Interviewer: The target is the RNA-binding protein Hfq from Bacillota, or possibly one domain of it: MKNAVLNLQDLFLNQARKEKKAVFIYLVNGVKVKGTVKGFDSYVILLEGEDKKQSLIYKHAVSTVQPVDNISIIY

The starting design is an 88-residue minibinder: MSRISRRQLEEALDELLREIEEGDLTDEERLYNAFWIATIMMQILSPRERRRKFRRLSRVVIRNAERRRRREYRRLLERVLRRFDEQS

What is the site like?

Designer: It spans the target's helical residues from Asn3 to Gln15, strand residues including Ser63 to Gln66, and the tail ending at Tyr75. The starting binder has no reliable placement on the target. All structures and outcomes here come from a prediction model, and real binding may differ.

Interviewer: What does Gln43Asn do, in the binder's second helix?

Designer: Without a settled pose, Gln43 has no contacts to describe. The predicted effect is strongly positive, and this becomes the running best. Asn43 rests against the target's Phe12 and Pro67. Being one carbon shorter, it may let the helix sit closer.

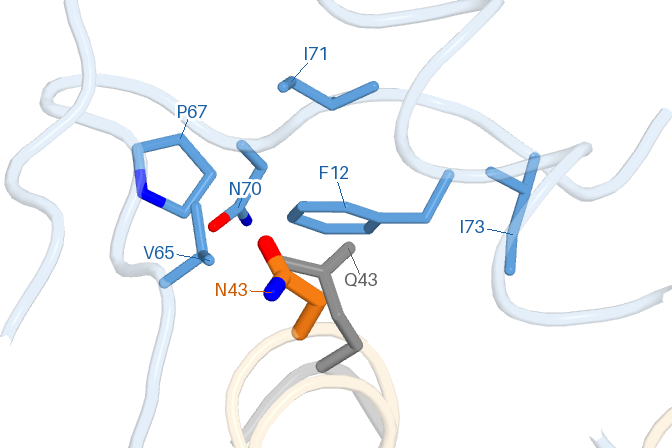
Gln43Asn near the target's Phe12, Pro67 and Asn70, with the old side chain gray, the new one orange and target residues blue. Here and below, any dashes link polar atoms that lie close in one sampled model; the text follows the consensus of the predictions, so the two can differ.

Interviewer: How about Leu16Ala together with Phe35Met?

Designer: Leu16, in the first helix, touches the target's Ala4, Val5 and Leu8; Phe35, in the second, touches its Val28 and Ser63. The pair is greatly favored by the calculation, and both are carried forward. Ala16 keeps Ala4 and Val5, and Met35 keeps Ser63. The binder's Glu15 reaches the target's Ala4, and Asn43 gains a backbone hydrogen bond to the target's Asn70. The helices may seat better, but neither edit can be credited alone.

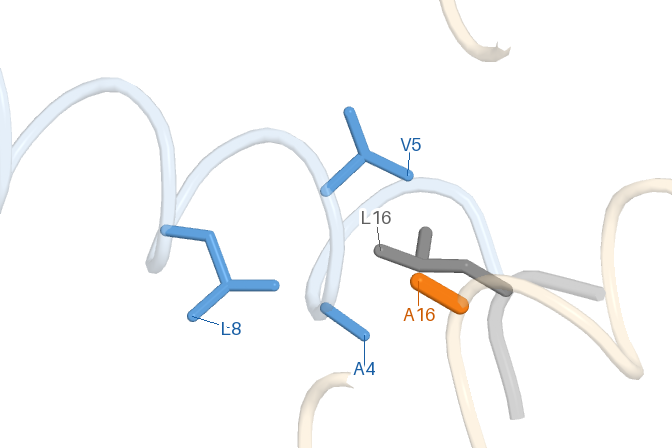
Leu16Ala beside the target's Ala4, Val5 and Leu8.

Interviewer: And Gln8Met, in the first helix?

Designer: Gln8 has no lasting contact with the target. The design is far inferior by the score. Met8 finds no partner either, while the binder's Asn43 loses its hydrogen bonds to the target's Asn70 and Ile71. Local contacts don't explain so large an effect.

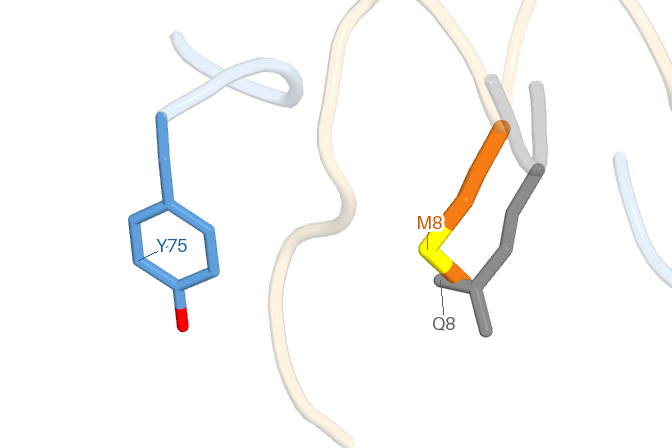
Gln8Met, with the target's Tyr75.

Interviewer: What happens with Asn33Asp?

Designer: Asn33, in the second helix, lies against the target's Val5. The edit is predicted to be deleterious. Asp33 touches both Val5 and Met1 of the target, but the binder's Asn43 lets go of the target's Asn70. A charge may be costly beside these nonpolar side chains.

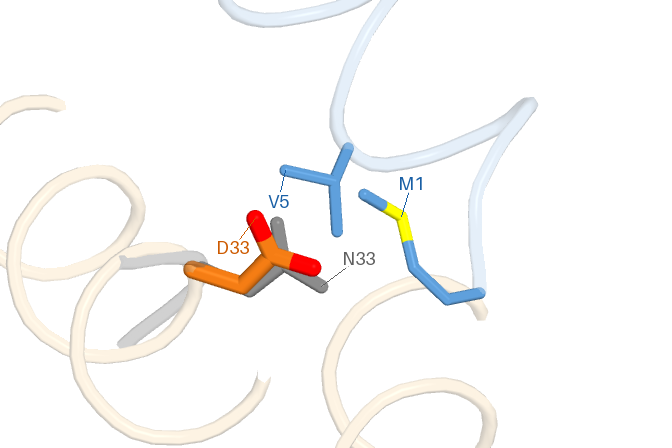
Asn33Asp next to the target's Met1 and Val5.

Interviewer: What about Met35Thr?

Designer: Met35 leans on the target's Ser63. The calculation disfavors the edit. Thr35 keeps that contact and adds a hydrogen bond to Ser63's backbone, while Asn43 loses its bond to the target's Asn70. A short, polar side chain may cover this spot less well, and threonine is a poorer helix former.

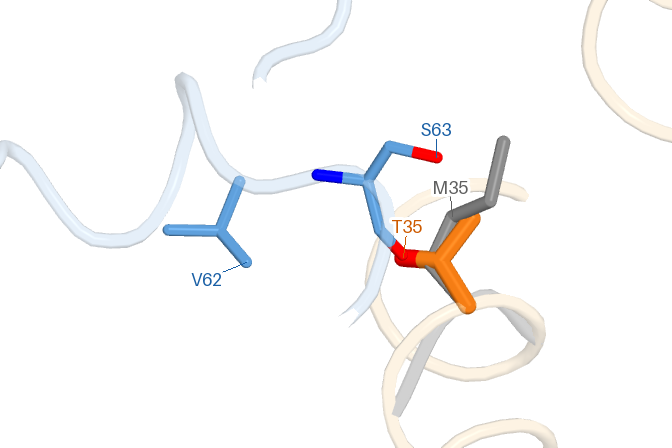
Met35Thr with the target's Val62 and Ser63.

Interviewer: How does Glu19Leu fare?

Designer: Glu19, in the first helix, only grazes the target's Lys2. The predicted effect is negative. Leu19 holds no regular contact, and Asn43 loses its bonds to the target's Asn70 and Ile71. Removing an acid near the lysine plausibly gives up electrostatic attraction.

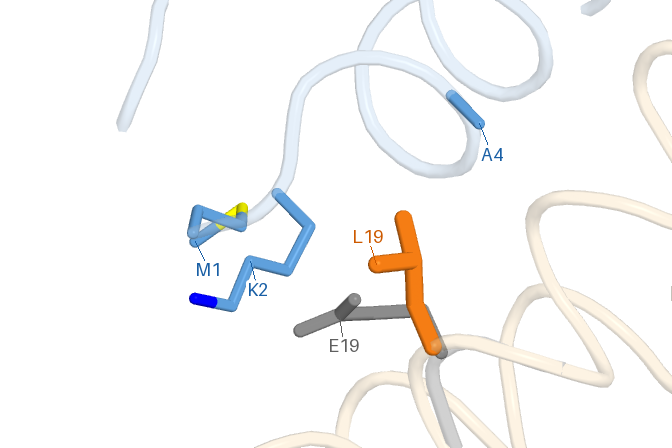
Glu19Leu near the target's Met1, Lys2 and Ala4.

Interviewer: And Met1Tyr, at the binder's N-terminus?

Designer: Met1 brushes the target's Leu11 and Asn14. The edit is strongly disfavored by the calculation. Tyr1 settles on nothing, and the binder's Ile37 and Asn43 lose the target's Val5 and Asn70, respectively. Why a peripheral residue matters this much is unclear.

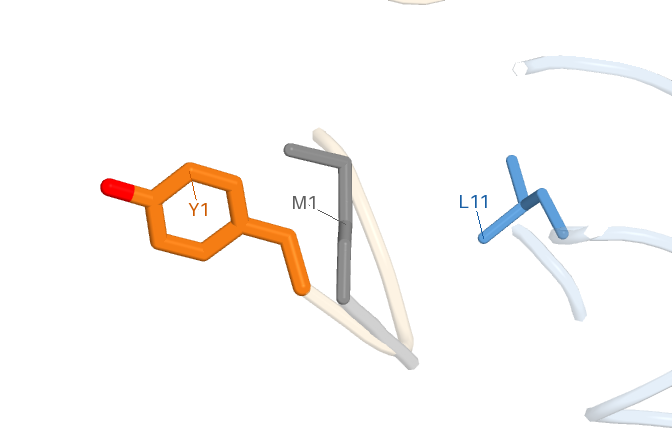
Met1Tyr and the target's Leu11.

Interviewer: What comes of Met35Phe with Gln87Asn?

Designer: Met35 sits on the target's Ser63, and Gln87, near the binder's C-terminus, skims the target's Gln66. The pair is predicted to be neutral and is not kept. Phe35 still contacts Ser63, and Asn87 packs against Gln66. Position 35 seems to accept either large nonpolar residue, though the two edits could offset each other.

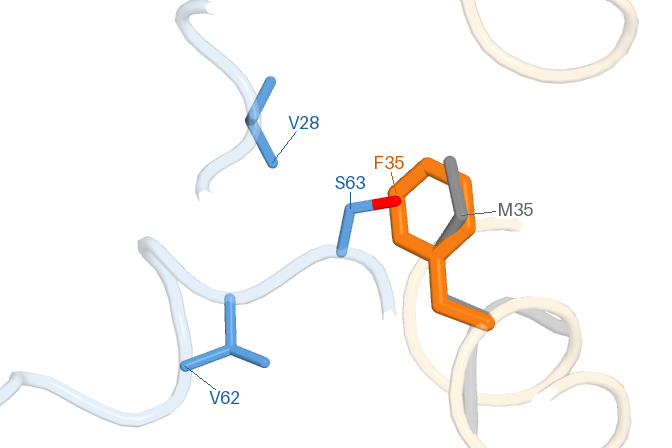
Met35Phe near the target's Val28, Val62 and Ser63.

Interviewer: What about Ala12Ile with Ala16Trp, both in the first helix?

Designer: Ala12 meets the target's Leu8, and Ala16 its Ala4 and Val5. The design is about level by the score, so both alanines stay. Ile12 covers Ala4 and Leu8, and Trp16 covers Val5 and Leu8. The binder's Trp36 gains the target's Lys59, but Glu15 and Ile37 lose contacts. Bulk apparently fits here, with gains balancing losses.

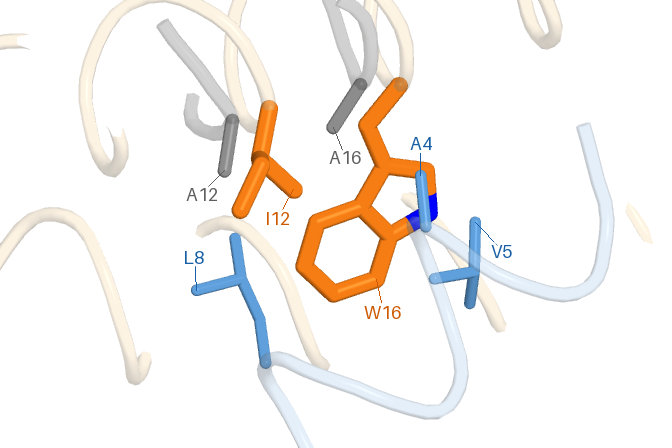
Ala16Trp and Ala12Ile against the target's Ala4, Val5 and Leu8.

Interviewer: And Met35Glu with Met42Gln?

Designer: These second-helix methionines rest on the target's Ser63 and Thr64, respectively. The predicted effect is strongly negative. Glu35 hydrogen-bonds to both target residues, while Gln42 just grazes the target's Tyr26. The pose shifts, and the binder's Arg3 and Ile4 lose contacts with the target's tail. The new bonds probably don't repay the lost nonpolar packing, though either edit could be responsible.

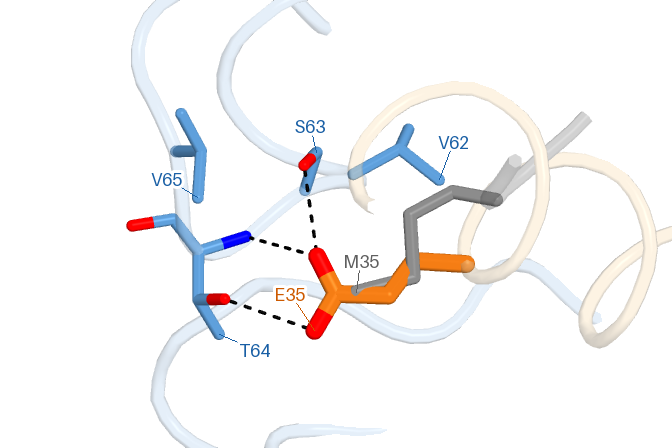
Met35Glu with the target's Val62, Ser63, Thr64 and Val65.

Interviewer: How does Asn33Leu do alongside Leu76Phe?

Designer: Asn33 touches the target's Val5, and Leu76, in the fourth helix, its Val28. Together they are predicted to be highly deleterious. Leu33 adds the target's Met1 and Phe76 its Ser63, yet Asn43 parts from the target's Asn70. The bulkier residues may hinder seating, but their effects can't be separated.

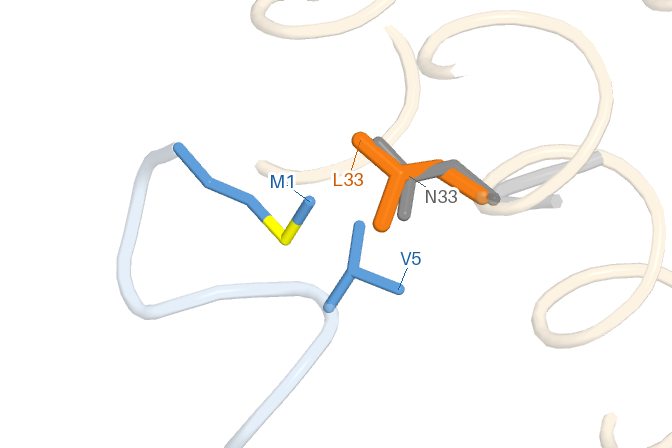
Asn33Leu beside the target's Met1 and Val5.

Interviewer: What of Ser5Met with Arg6Leu, where the first helix begins?

Designer: Ser5 lightly touches the target's Ile74 and Tyr75, and Arg6 lies on Ile74. The calculation heavily disfavors the pair. The binder moves: Met5 lands on the target's Gln15, Leu6 has no stable partner, and Arg3 leaves the target's tail. Two new hydrophobic residues may draw this end into a poorer arrangement.

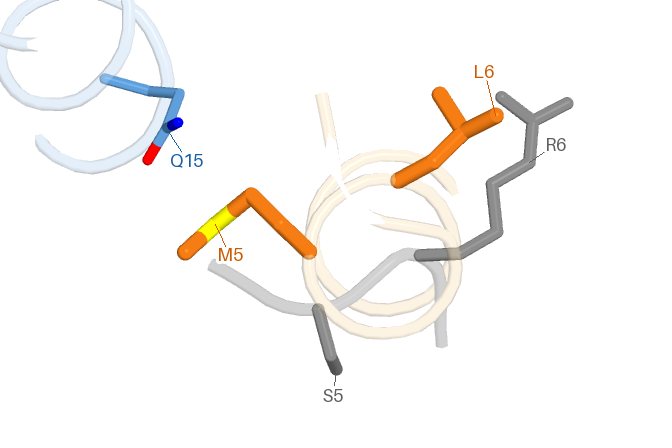
Ser5Met and Arg6Leu with the target's Gln15, the old binder laid onto the new pose.

Interviewer: And Arg6Gln with Leu13Arg?

Designer: Arg6 contacts the target's Ile74, while Leu13, also in the first helix, grazes its Leu8. This design is much inferior by the score. Gln6 only skims Ile74 and Tyr75, Arg13 stays marginal at Leu8, and the binder's Arg3 and Ile4 lose tail contacts. Arginine's reach may matter at position 6, but it has only been replaced alongside another edit.

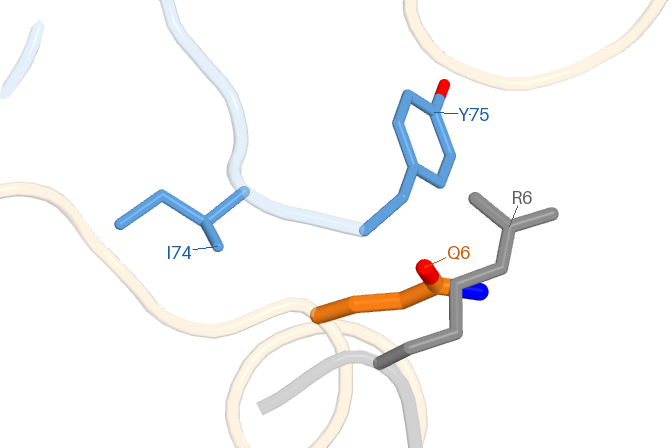
Arg6Gln near the target's Ile74 and Tyr75.

Interviewer: What does Asn43Leu do?

Designer: Asn43 packs against the target's Phe12 and Asn70, and hydrogen-bonds with Asn70 and the backbone of Ile71. The predicted effect is negative. Leu43 contacts the target's Phe12 and Pro67 without those bonds, and the binder's Ile4 loses its backbone pairing with the tail. Since leucine lacks the amide and glutamine is longer, the spot seems to need both polarity and short reach.

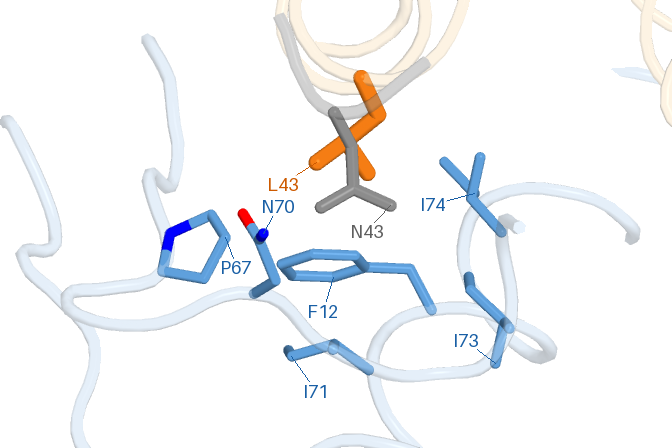
Asn43Leu among the target's Phe12, Pro67, Asn70 and Ile71.

Interviewer: How about Ile37Leu?

Designer: Ile37, in the second helix, rests on the target's Val5. The edit is predicted to be beneficial and joins the running best. Leu37 keeps Val5, while contacts with the target's tail rearrange: Arg6 gains Tyr75, Ile40 gains Ile74, and Asn43 makes a backbone hydrogen bond to Ser72. The binder's Arg3 and Ile4 give up tail contacts, so those appear replaceable. Leucine suits helices better than isoleucine, which may ease the fit.

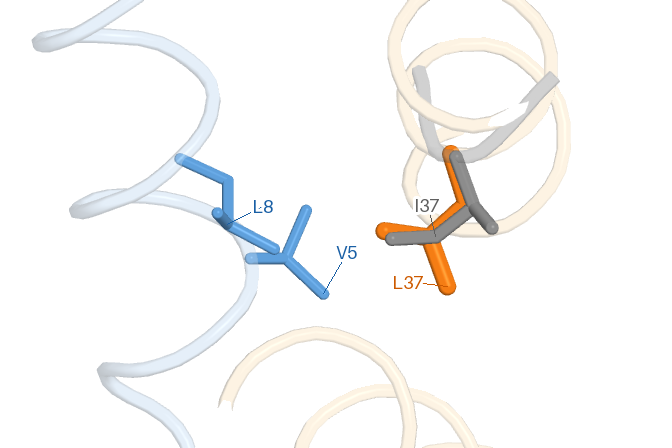
Ile37Leu beside the target's Val5 and Leu8.

Interviewer: And Ser2Gly, in the binder's opening loop?

Designer: Ser2 makes glancing contact with the target's Gln15. The predicted effect is neutral, and serine stays. Gly2 has no persistent contact, while the binder's Met1 picks up the target's Leu11. The serine probably contributes little.

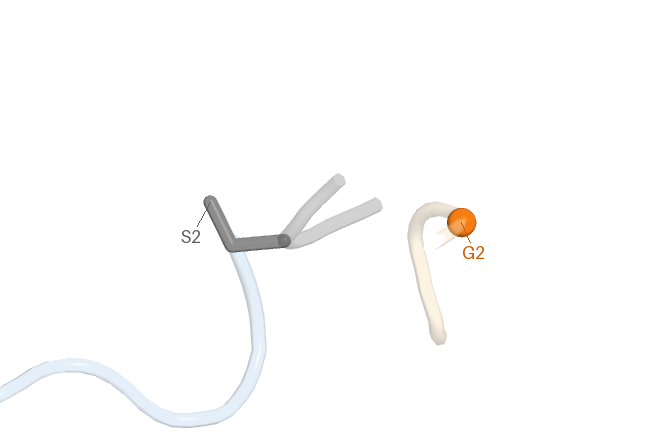
Ser2Gly, the old binder laid onto the new pose, with no target residue close enough to draw.

Interviewer: What does Asn33Asp do with Leu37 in place?

Designer: Asn33 still lies on the target's Val5. The result is inferior by the score. Asp33 keeps that contact, but the binder's Ile4 and Leu76 lose the target's Leu11 and Val28, respectively. The same outcome in two backgrounds supports a cost for negative charge here.

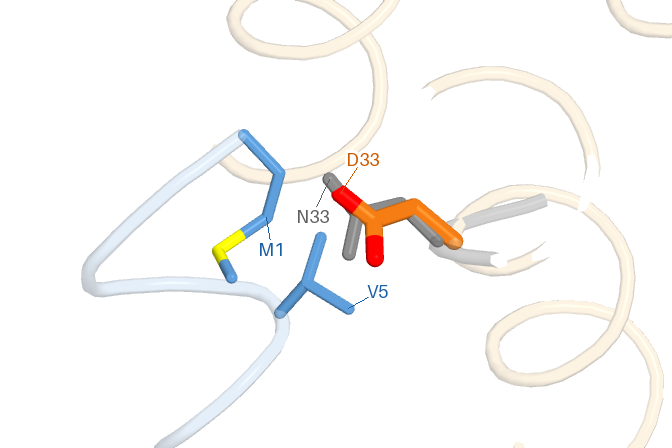
Asn33Asp with the target's Met1 and Val5.

Interviewer: What about Glu19Asp?

Designer: In the running best, Glu19 now packs against the target's Lys2 and Ala4 and hydrogen-bonds to Ala4's backbone. The edit is predicted to be neutral and is not adopted. Asp19 only brushes the target's Asn3 and Ala4, so keeping the charge may count for more than keeping the bond.

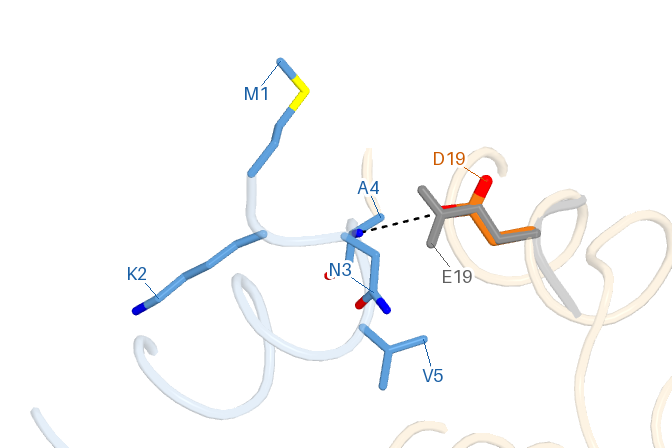
Glu19Asp near the target's Lys2, Asn3 and Ala4.

Interviewer: And Glu19Asn?

Designer: It replaces the same glutamate, with its contacts to the target's Lys2 and Ala4. This edit is disfavored by the calculation. Asn19 grazes the target's Asn3 and Ala4 just as aspartate does, but is uncharged. Together with the leucine result, that suggests an acid is what helps near the target's Lys2.

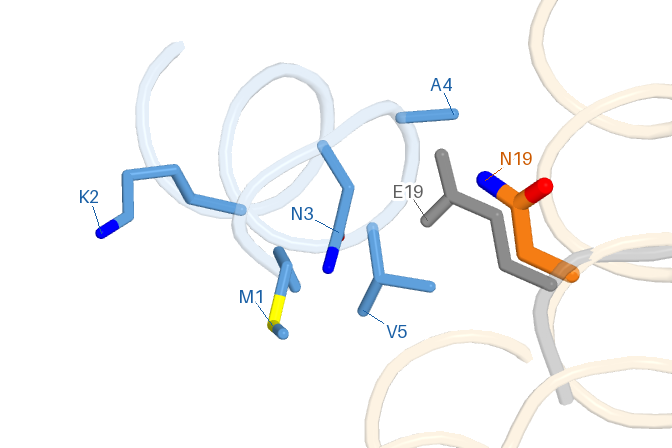
Glu19Asn near the target's Lys2, Asn3 and Ala4.

Interviewer: Which design is best overall?

Designer: The one carrying Gln43Asn, Leu16Ala, Phe35Met and Ile37Leu. It is far superior to the start by the score, and its interface is confidently predicted.

Its sequence is: MSRISRRQLEEALDEALREIEEGDLTDEERLYNAMWLATIMMNILSPRERRRKFRRLSRVVIRNAERRRRREYRRLLERVLRRFDEQS

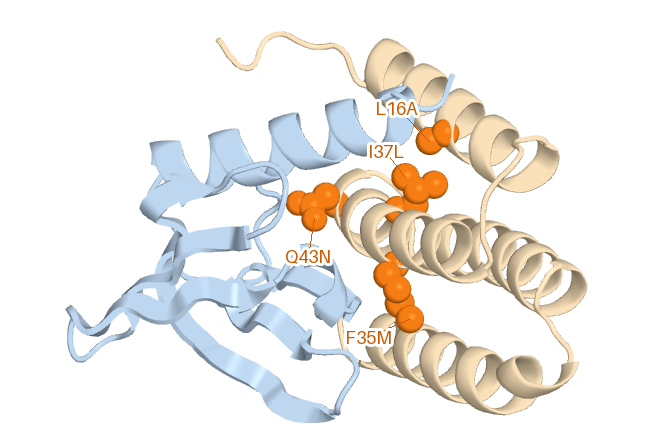
The final complex, with the target pale blue, the binder pale orange and side chains that differ from the start as orange spheres.

Interviewer: So what does this target want from a binder?

Designer: The predictions favor a largely nonpolar face with a few well-placed polar groups. The binder's Trp36, Thr39 and Ile40 form the center, together covering the target's Leu8, Phe12, Leu13, Ile45, Val62 and Val65, though none is tested by an edit. The binder's Ala12, Ala16, Ile20 and Leu37 cover the target's Ala4, Val5 and Leu8, and its Arg79 and Arg83 hydrogen-bond around the target's Val28, Ser63 and Thr64.

Among the edited positions, the calculation favors a short amide at 43, between the target's Phe12 and tail, leucine over isoleucine at 37, an acid at 19 and a large nonpolar residue at 35. Extra bulk at 12 and 16 is tolerated without gain. It argues against aspartate at 33, threonine at 35, methionine at 8 and tyrosine at 1, and, less certainly, against replacing Arg6 or making both 35 and 42 polar. An added contact or hydrogen bond is not enough if the predicted fit suffers elsewhere.